# Editing a minibinder against an Acetobacteraceae sulfate transporter

The target, an Acetobacteraceae sulfate transporter or possibly one domain of it: MNPTTRIAAALDAGQDVYQPSREGTVRNVIGTESMRQHVQVRCLLQNDITVKMVDGARALRDLITEQKRQFMADADLYVRSMLALYNANPTGKRGGFNIVSFDDLMKVEFSVTDYRAVDGAVVAAQALVSEVLNDLTDQLEPWVRDLLNNAFNRDEKTGKINVDHLQKLRKVDIPHPKWPDACDAIADSIRIAGSRSYLRFYERESRDKEWRAISLQFSAL

The starting design, a 64-residue minibinder: MSERERRRAELAEELRELAEKALRHFQEKLRQLKDGSFSLEENRRIHDEDHRQIEEVIAKLQAV

This is the structural model for those sequences.
């Protein structure tokens, strides 16, 4: 069989790839159904590959989401099993930990990150800061006055006071008898509102080698 | 060996057996992913049942 005949056969086989089904409908931008026989081939090919890829990504996301839930439960079950085996009680909020395989070639890292929020006790903090501002007036540098005036501003989008701005106040050394009380009130108004946990997985070829992360991000694969 | 120590040893062995079963279920999951027979809902049910059984043993260990 000569090369030209083989090329023609490959092009005919490729025809199935470039000839999408003409049966049925496809949903258009108005939200109604268009007959596939009336839609340009390039549009059908684009639609069909887009749907395939997005449906595949959704299936993978659902699988990864469930597997993450299961691994988080596994980590929790491991800690509780160890506590039970040693007849030990939990001592409070659980921090992060690493676990390794017996051959020291596989590692799981569990990490915890806290979120902070401001509670209603902030009313007292704001009152004390306002008193300090009023008492010291012109004795404060302009940038300090701006910091104190703006620290209790609420984000227009969320309605929440910025925790980092409040913490910055506590680091300013202000010579006022009530400043320690103001700092204490700020500290008391900041609470841990929740936490987020993460899992990371590592492997290495030998104990002499660096850990390599097992990435689940598409861009890193 | 005291009765308490014997009971705890029995529960620790039961814990090990349940963990081994859960590992076998995970290995079957990996096979199902490769051959295309995997069901996410069934996998979730199996995992959760394995964990429930282990939770029972943990509770018994804590009570001894």
């Amino acid at each position: 069989m000569n090369p030209t005949t083989r090329i023609a056969a490959a092009l005919d086989a490729g025809q199935d790839v470039y000839q999408p089904s003409r049966e049925g409908t496809v949903r258009n931008v108005i939200g109604t159904e268009s007959m596939r026989q009336h839609v340009q081939v390039r549009c059908l090919l684009q639609n069909d590959i887009t749907v395939k890829m997005v449906d595949g990504a959704r299936a993978l996301r659902d699988l990864i989401t469930e597997q993450k839930r299961q691994f988080m439960a596994d980590a929790d079950l491991y800690v509780r099993s160890m506590l039970a085996l040693y007849n030990a009680n939990p001592t409070g909020k659980r921090g992060g930990f690493n676990i390794v395989s017996f051959d020291d070639l596989m590692k799981v890292e569990f990490s915890v990150t806290d979120y902070r929020a401001v509670d209603g006790a902030v009313v007292a903090a704001q009152a004390l800061v306002s008193e300090v501002l009023n008492d010291l007036t012109d004795q404060l540098e302009p940038w300090v006055r701006d910091l104190l005036n703006n620290a209790f501003n609420r984000d227009e989008k969320t309605g929440k006071i910025n925790v980092d701005h409040l913490q910055k106040l506590r680091k300013v050394d202000i010579p006022h008898p009530k400043w320690p009380d103001a700092c204490d009130a700020i500290a008391d108004s900041i609470r841990i509102a929740g936490s987020r946990s993460y899992l990371r997985f590592y492997e290495r070829e030998s104990r002499d080698k660096e850990w390599r992360a097992i990435s689940l991000q598409f861009s890193a694969l | 060996m005291s009765e308490r120590e014997r009971r705890r040893a029995e529960l620790a062995e039961e814990l090990r057996e349940l963990a081994e079963k859960a590992l076998r279920h995970f290995q079957e999951k990996l096979r199902q992913l490769k051959d295309g027979s995997f069901s996410l809902e069934e996998n979730r049910r199996i995992h959760d049942e394995d964990h429930r059984q282990i939770e029972e043993v943990i509770a018994k260990l804590q009570a001894v």

The site was a largely helical stretch of the target from L63 to N87, mixing charged side chains (E66, R69, D74, R80) with nonpolar ones (L63, F71, L77, A84, L85). The binder met it with two helices joined by a loop.

Nothing here was measured: all structures and effects on binding are computed predictions. Each step was built on and compared with the working design, the best so far. Changes always refer to the binder.

## Step 1: I58D and L61K

In the binder's second helix, I58 packed against the target's L77, R80 and S81, and L61 against A84. With I58D and L61K, the design was predicted to bind far more weakly, and both were dropped. No reliable pose emerged. Putting charges on a nonpolar contact face probably spoiled the packing, though the two effects could not be separated.

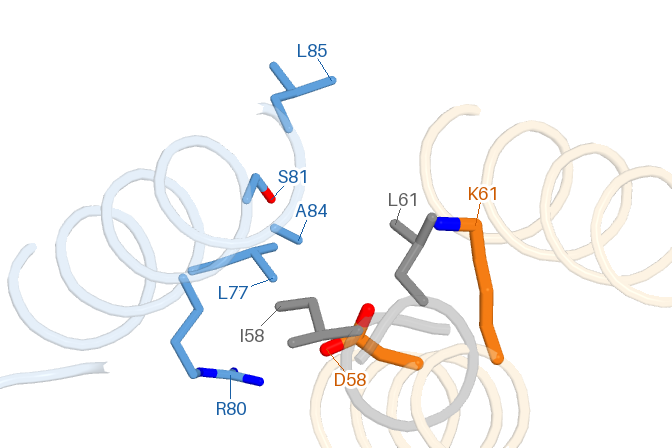
I58D and L61K near the target's L77, R80, S81 and A84, with old side chains gray, new ones orange and target residues blue. Throughout, dashed lines are the polar contacts of just the one model drawn; only those that persist from model to model count as bonds in the text.

## Step 2: E55P

E55, also in the second helix, lay against the target's R80 and formed a salt bridge with it. E55P was predicted to weaken binding and was discarded. Its pose was too uncertain to read, but proline lacks the backbone NH that a helix needs and may have distorted this one.

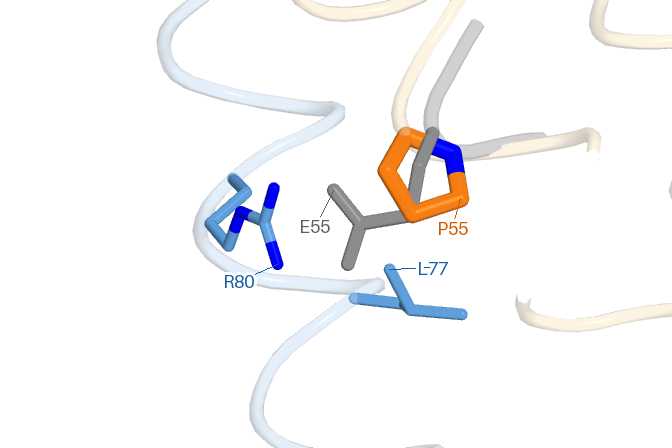
E55P beside the target's L77 and R80.

## Step 3: D48K

D48, midway along the second helix, formed a salt bridge with the target's R69. Reversing its charge with D48K gave tighter predicted binding and a new working design. K48 made no lasting target contact. Elsewhere, the binder's H47 gained a hydrogen bond to D74, while I58 lost touch with L77. The new bond may have helped, but the contacts did not clearly explain the gain.

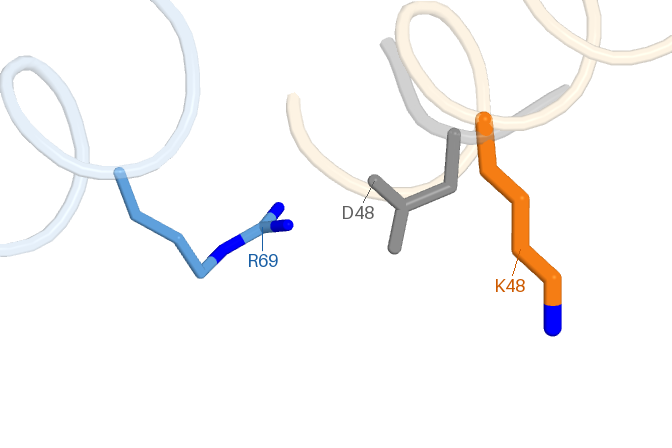
D48K and the target's R69.

## Step 4: A19H and E55N

A19, in the first helix, had no stable contact with the target, while E55 still paired with R80. A19H and E55N together were predicted to bind more tightly, and both were kept. H19 packed on the target's L77 and hydrogen-bonded to S81, which the binder's L15 now also touched. N55 held R80 through a hydrogen bond instead. Histidine's longer reach plausibly helped, though neither change was tested alone.

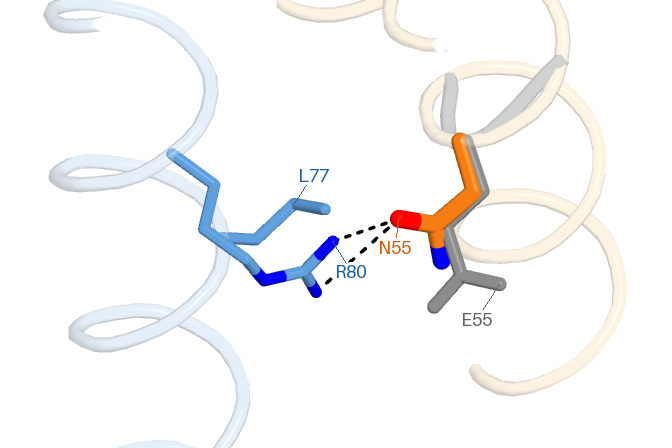
E55N near the target's L77 and R80, with the old binder overlaid on the new pose.

## Step 5: R8Q and L33F

R8, early in the first helix, hydrogen-bonded to the backbone of the target's A84 and L85 and rested against N87. L33, late in that helix, no longer touched the target consistently. Predicted binding weakened with R8Q and L33F, so neither stayed. Q8 retained only the bond to L85, and F33 found no partner. Glutamine may have been a poor substitute for arginine's long, multi-donor side chain.

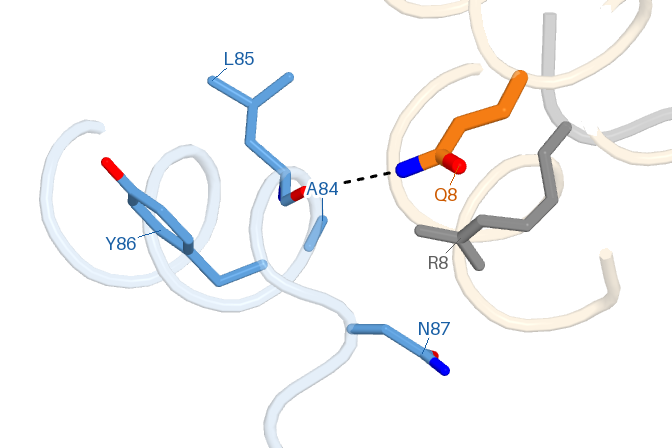
R8Q beside the target's A84, L85 and N87.

## Step 6: L40T and K48D

L40, at the start of the second helix, packed on the target's E66, and K48 had no regular partner. The design carrying L40T and K48D was predicted to bind more weakly and was set aside. T40 only grazed L63. D48 restored the R69 salt bridge, and the binder's H51 gained packing on D74. The shorter threonine may have cost more than these contacts returned, at least in this design.

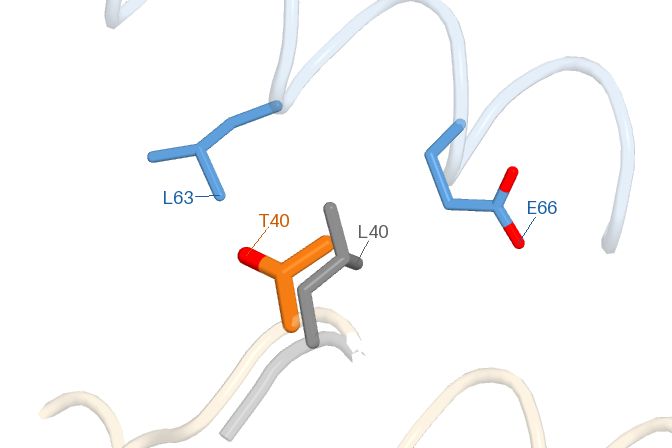
L40T near the target's L63 and E66.

## Step 7: A12L and K34R

In the first helix, A12 brushed the target's L85, and K34 made no sustained contact. A12L with K34R lowered predicted affinity, leaving the working design as it was. L12 did pack on L85, while R34 stayed unengaged. However, the binder's L15 lost its packing on L85, R8 on N87 and I58 on S81, suggesting that the larger leucine displaced its neighbors.

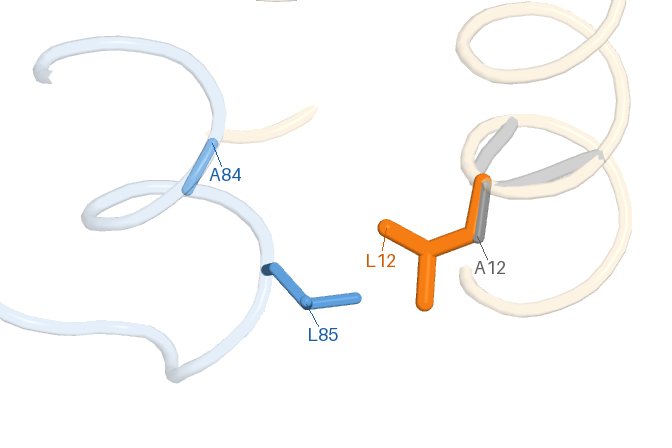
A12L near the target's A84 and L85, with the old binder overlaid on the new pose.

## Step 8: F26G and L30A

F26 packed against the target's F71, while L30, a turn further along the first helix, had no consistent target contact. Trimming them with F26G and L30A produced a design predicted to bind more tightly, and it became the working design. Neither small residue held onto the target, but the binder's N43 gained a hydrogen bond to Q67. Less bulk may have let the binder settle differently, although the contacts offered only a partial explanation.

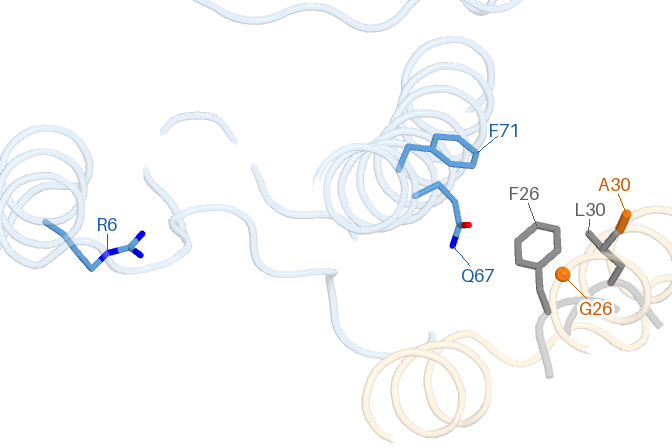
F26G and L30A with the target's R6, Q67 and F71.

## Step 9: H47L

H47, in the second helix, packed on the target's Q70 and hydrogen-bonded to D74. The prediction for H47L was weaker binding, and histidine stayed. Leucine preserved the packing but could not bond to D74, and the binder's K29 picked up a hydrogen bond to Q70. A nonpolar side chain probably suited these polar surroundings less well.

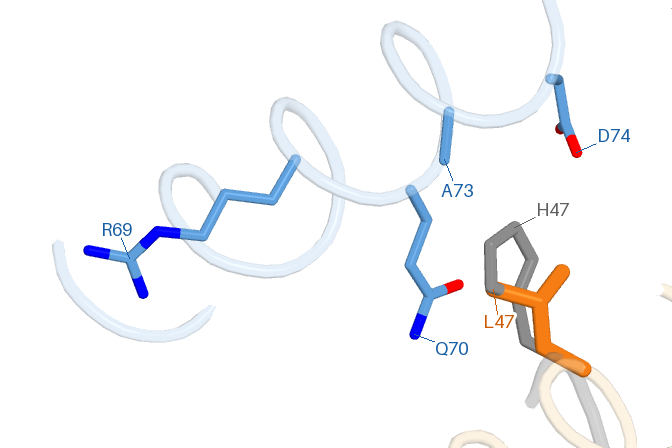
H47L among the target's R69, Q70, A73 and D74.

## Step 10: K48D and Q62N

Neither K48 nor Q62, near the binder's C-terminus, was in regular contact with the target. K48D and Q62N left predicted binding about the same and were not adopted. D48 paired with R69, N62 skimmed A84, and the binder's K29 bonded to Q70. Against that, H47 lost its bond to D74, and the binder's R44 came close to the similarly charged R69. Gains and losses may have canceled.

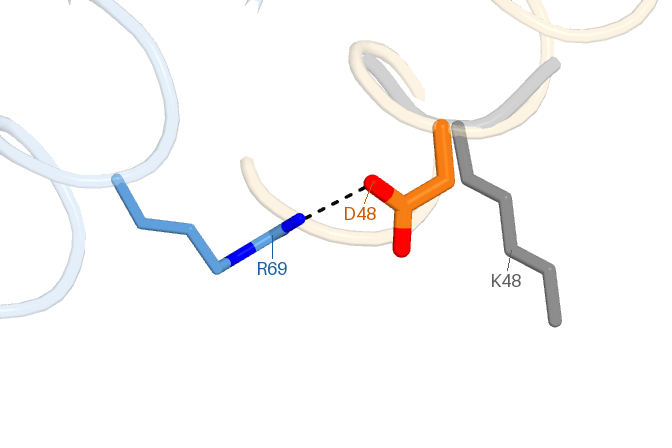
K48D alongside the target's R69.

## Step 11: K48D

This step changed only K48, which lacked a target partner. K48D made no appreciable difference to predicted binding, so lysine remained. The salt bridge returned with the same shifts at K29, R44 and H47, and the binder's L40 added packing on L63. Lysine's advantage in step 3 therefore seemed to depend on the rest of the design.

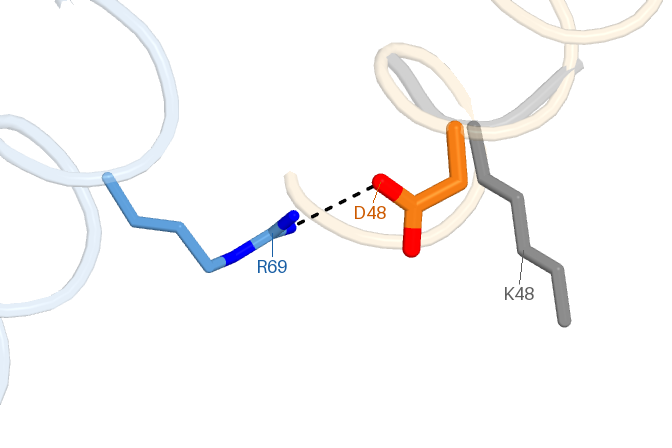
K48D shown with the target's R69.

## Step 12: L40T and K48D

The pair from step 6 was tried on the current working design, where L40 still packed on E66 and K48 remained free. L40T and K48D were predicted to bind about as tightly as that design and were not kept. T40 lightly touched L63 and E66, while D48 bridged to R69, with the familiar shifts at K29, R44 and H47. The earlier penalty may have depended on F26 and L30, though the contacts did not show how.

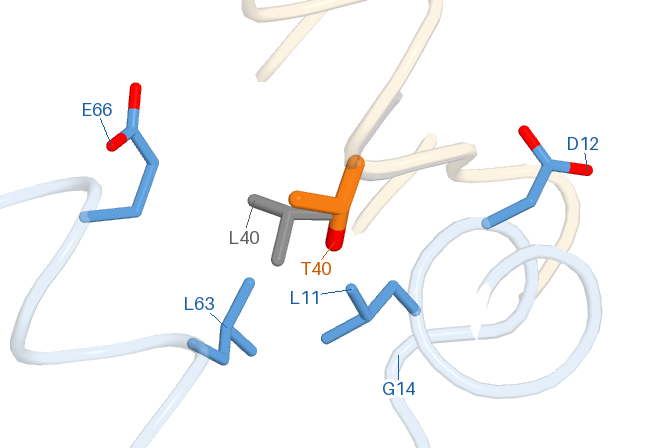
L40T near the target's L63 and E66, with the old binder overlaid on the new pose.

## Step 13: I58E

I58 now packed against the target's R80, S81 and A84. I58E was predicted to bind far more weakly and was rejected. Yet E58 looked well connected: it packed on R80 and A84, formed a salt bridge with R80 and hydrogen-bonded to S81, including its backbone. Stripping water from a carboxylate probably cost more than those bonds repaid, which would also fit aspartate in step 1.

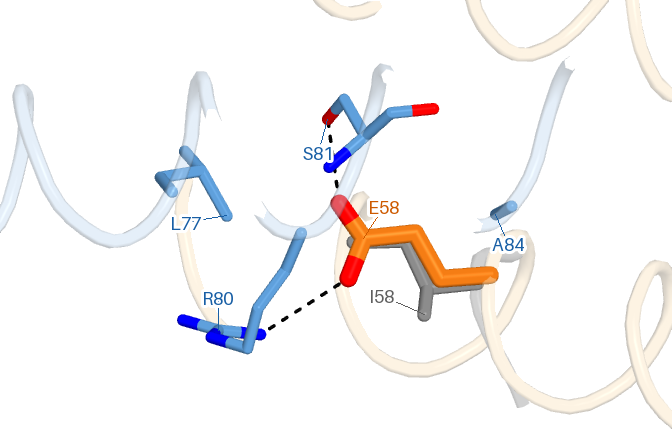
I58E among the target's L77, R80, S81 and A84.

## Step 14: H51W

H51, in the second helix, packed on the target's A73 and L77 and hydrogen-bonded to D74. Weaker binding was predicted for H51W, and it went no further. Tryptophan kept only the L77 contact, while the binder's H19 lost its packing on L77 and I58 on A84. The larger ring likely crowded the interface.

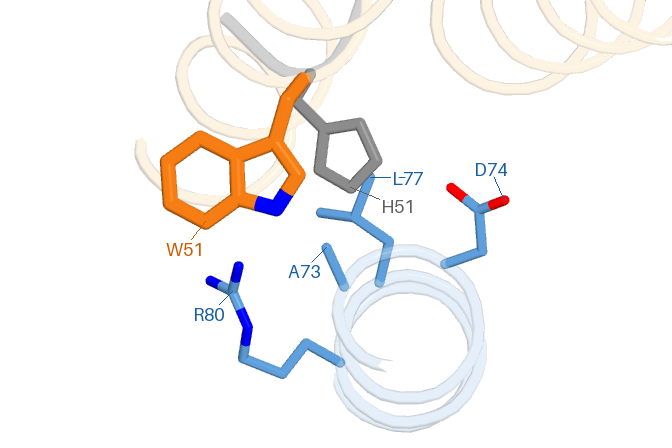
H51W facing the target's A73, D74 and L77.

## Step 15: R8V and N55Q

R8 still held the backbone of the target's A84 and L85 and touched N87, while N55 hydrogen-bonded to R80. Combining R8V and N55Q weakened predicted binding, so both were left out. V8 had no lasting target contact, and Q55 merely brushed L77 and R80. Either loss of hydrogen bonding could have been responsible, although step 5 had also pointed toward arginine at position 8.

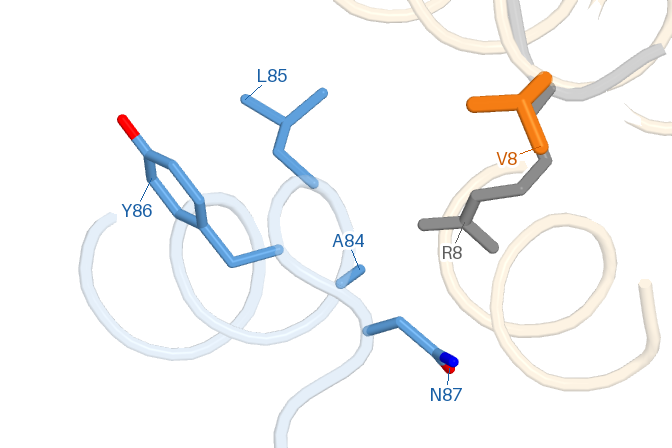
R8V beside the target's A84, L85 and N87.

## The resulting design

The best design overall came from step 8 and carried A19H, F26G, L30A, D48K and E55N. It was predicted to bind far more tightly than the start, with a confidently modelled interface.

Its sequence: MSERERRRAELAEELRELHEKALRHGQEKARQLKDGSFSLEENRRIHKEDHRQINEVIAKLQAV

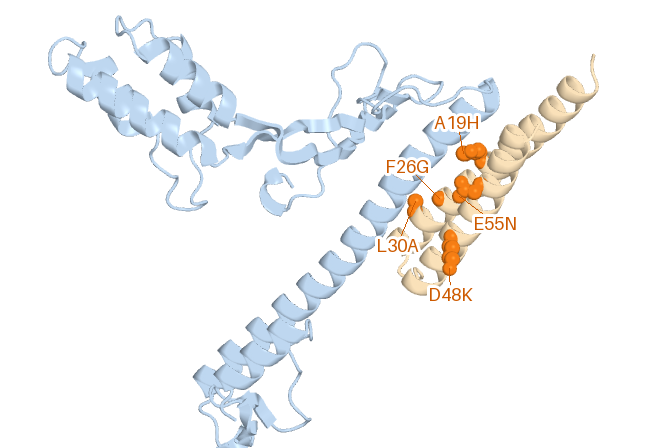
The whole final complex, with the target pale blue, the binder pale orange and side chains that differ from the start as orange spheres.

## What this target wants from a binder

The predictions favored a nonpolar face against the target's L77 to L85, supplied by the binder's L15, I54, I58 and L61. Isoleucine at 58 was strongly preferred to an acidic residue. They also favored histidines at binder positions 47 and 51, which could both pack and hydrogen-bond to the target's D74. Replacing them with leucine and tryptophan, respectively, weakened predicted binding.

Evidence from paired changes supported arginine at binder position 8 to reach the backbone of A84 and L85, histidine at 19 for L77 and S81, asparagine at 55 for R80, and small residues at 26 and 30. The binder's K29, F38, N43 and R44 covered the target's L63 to Q70 but were never varied. Preferences at 40 and 48 depended on context.

The predictions argued against charge at 58, proline at 55, and extra bulk at 51 and probably 12. Salt bridges alone were a poor guide: the one to R69 brought no predicted advantage, and the one from E58 to R80 came with a large predicted loss.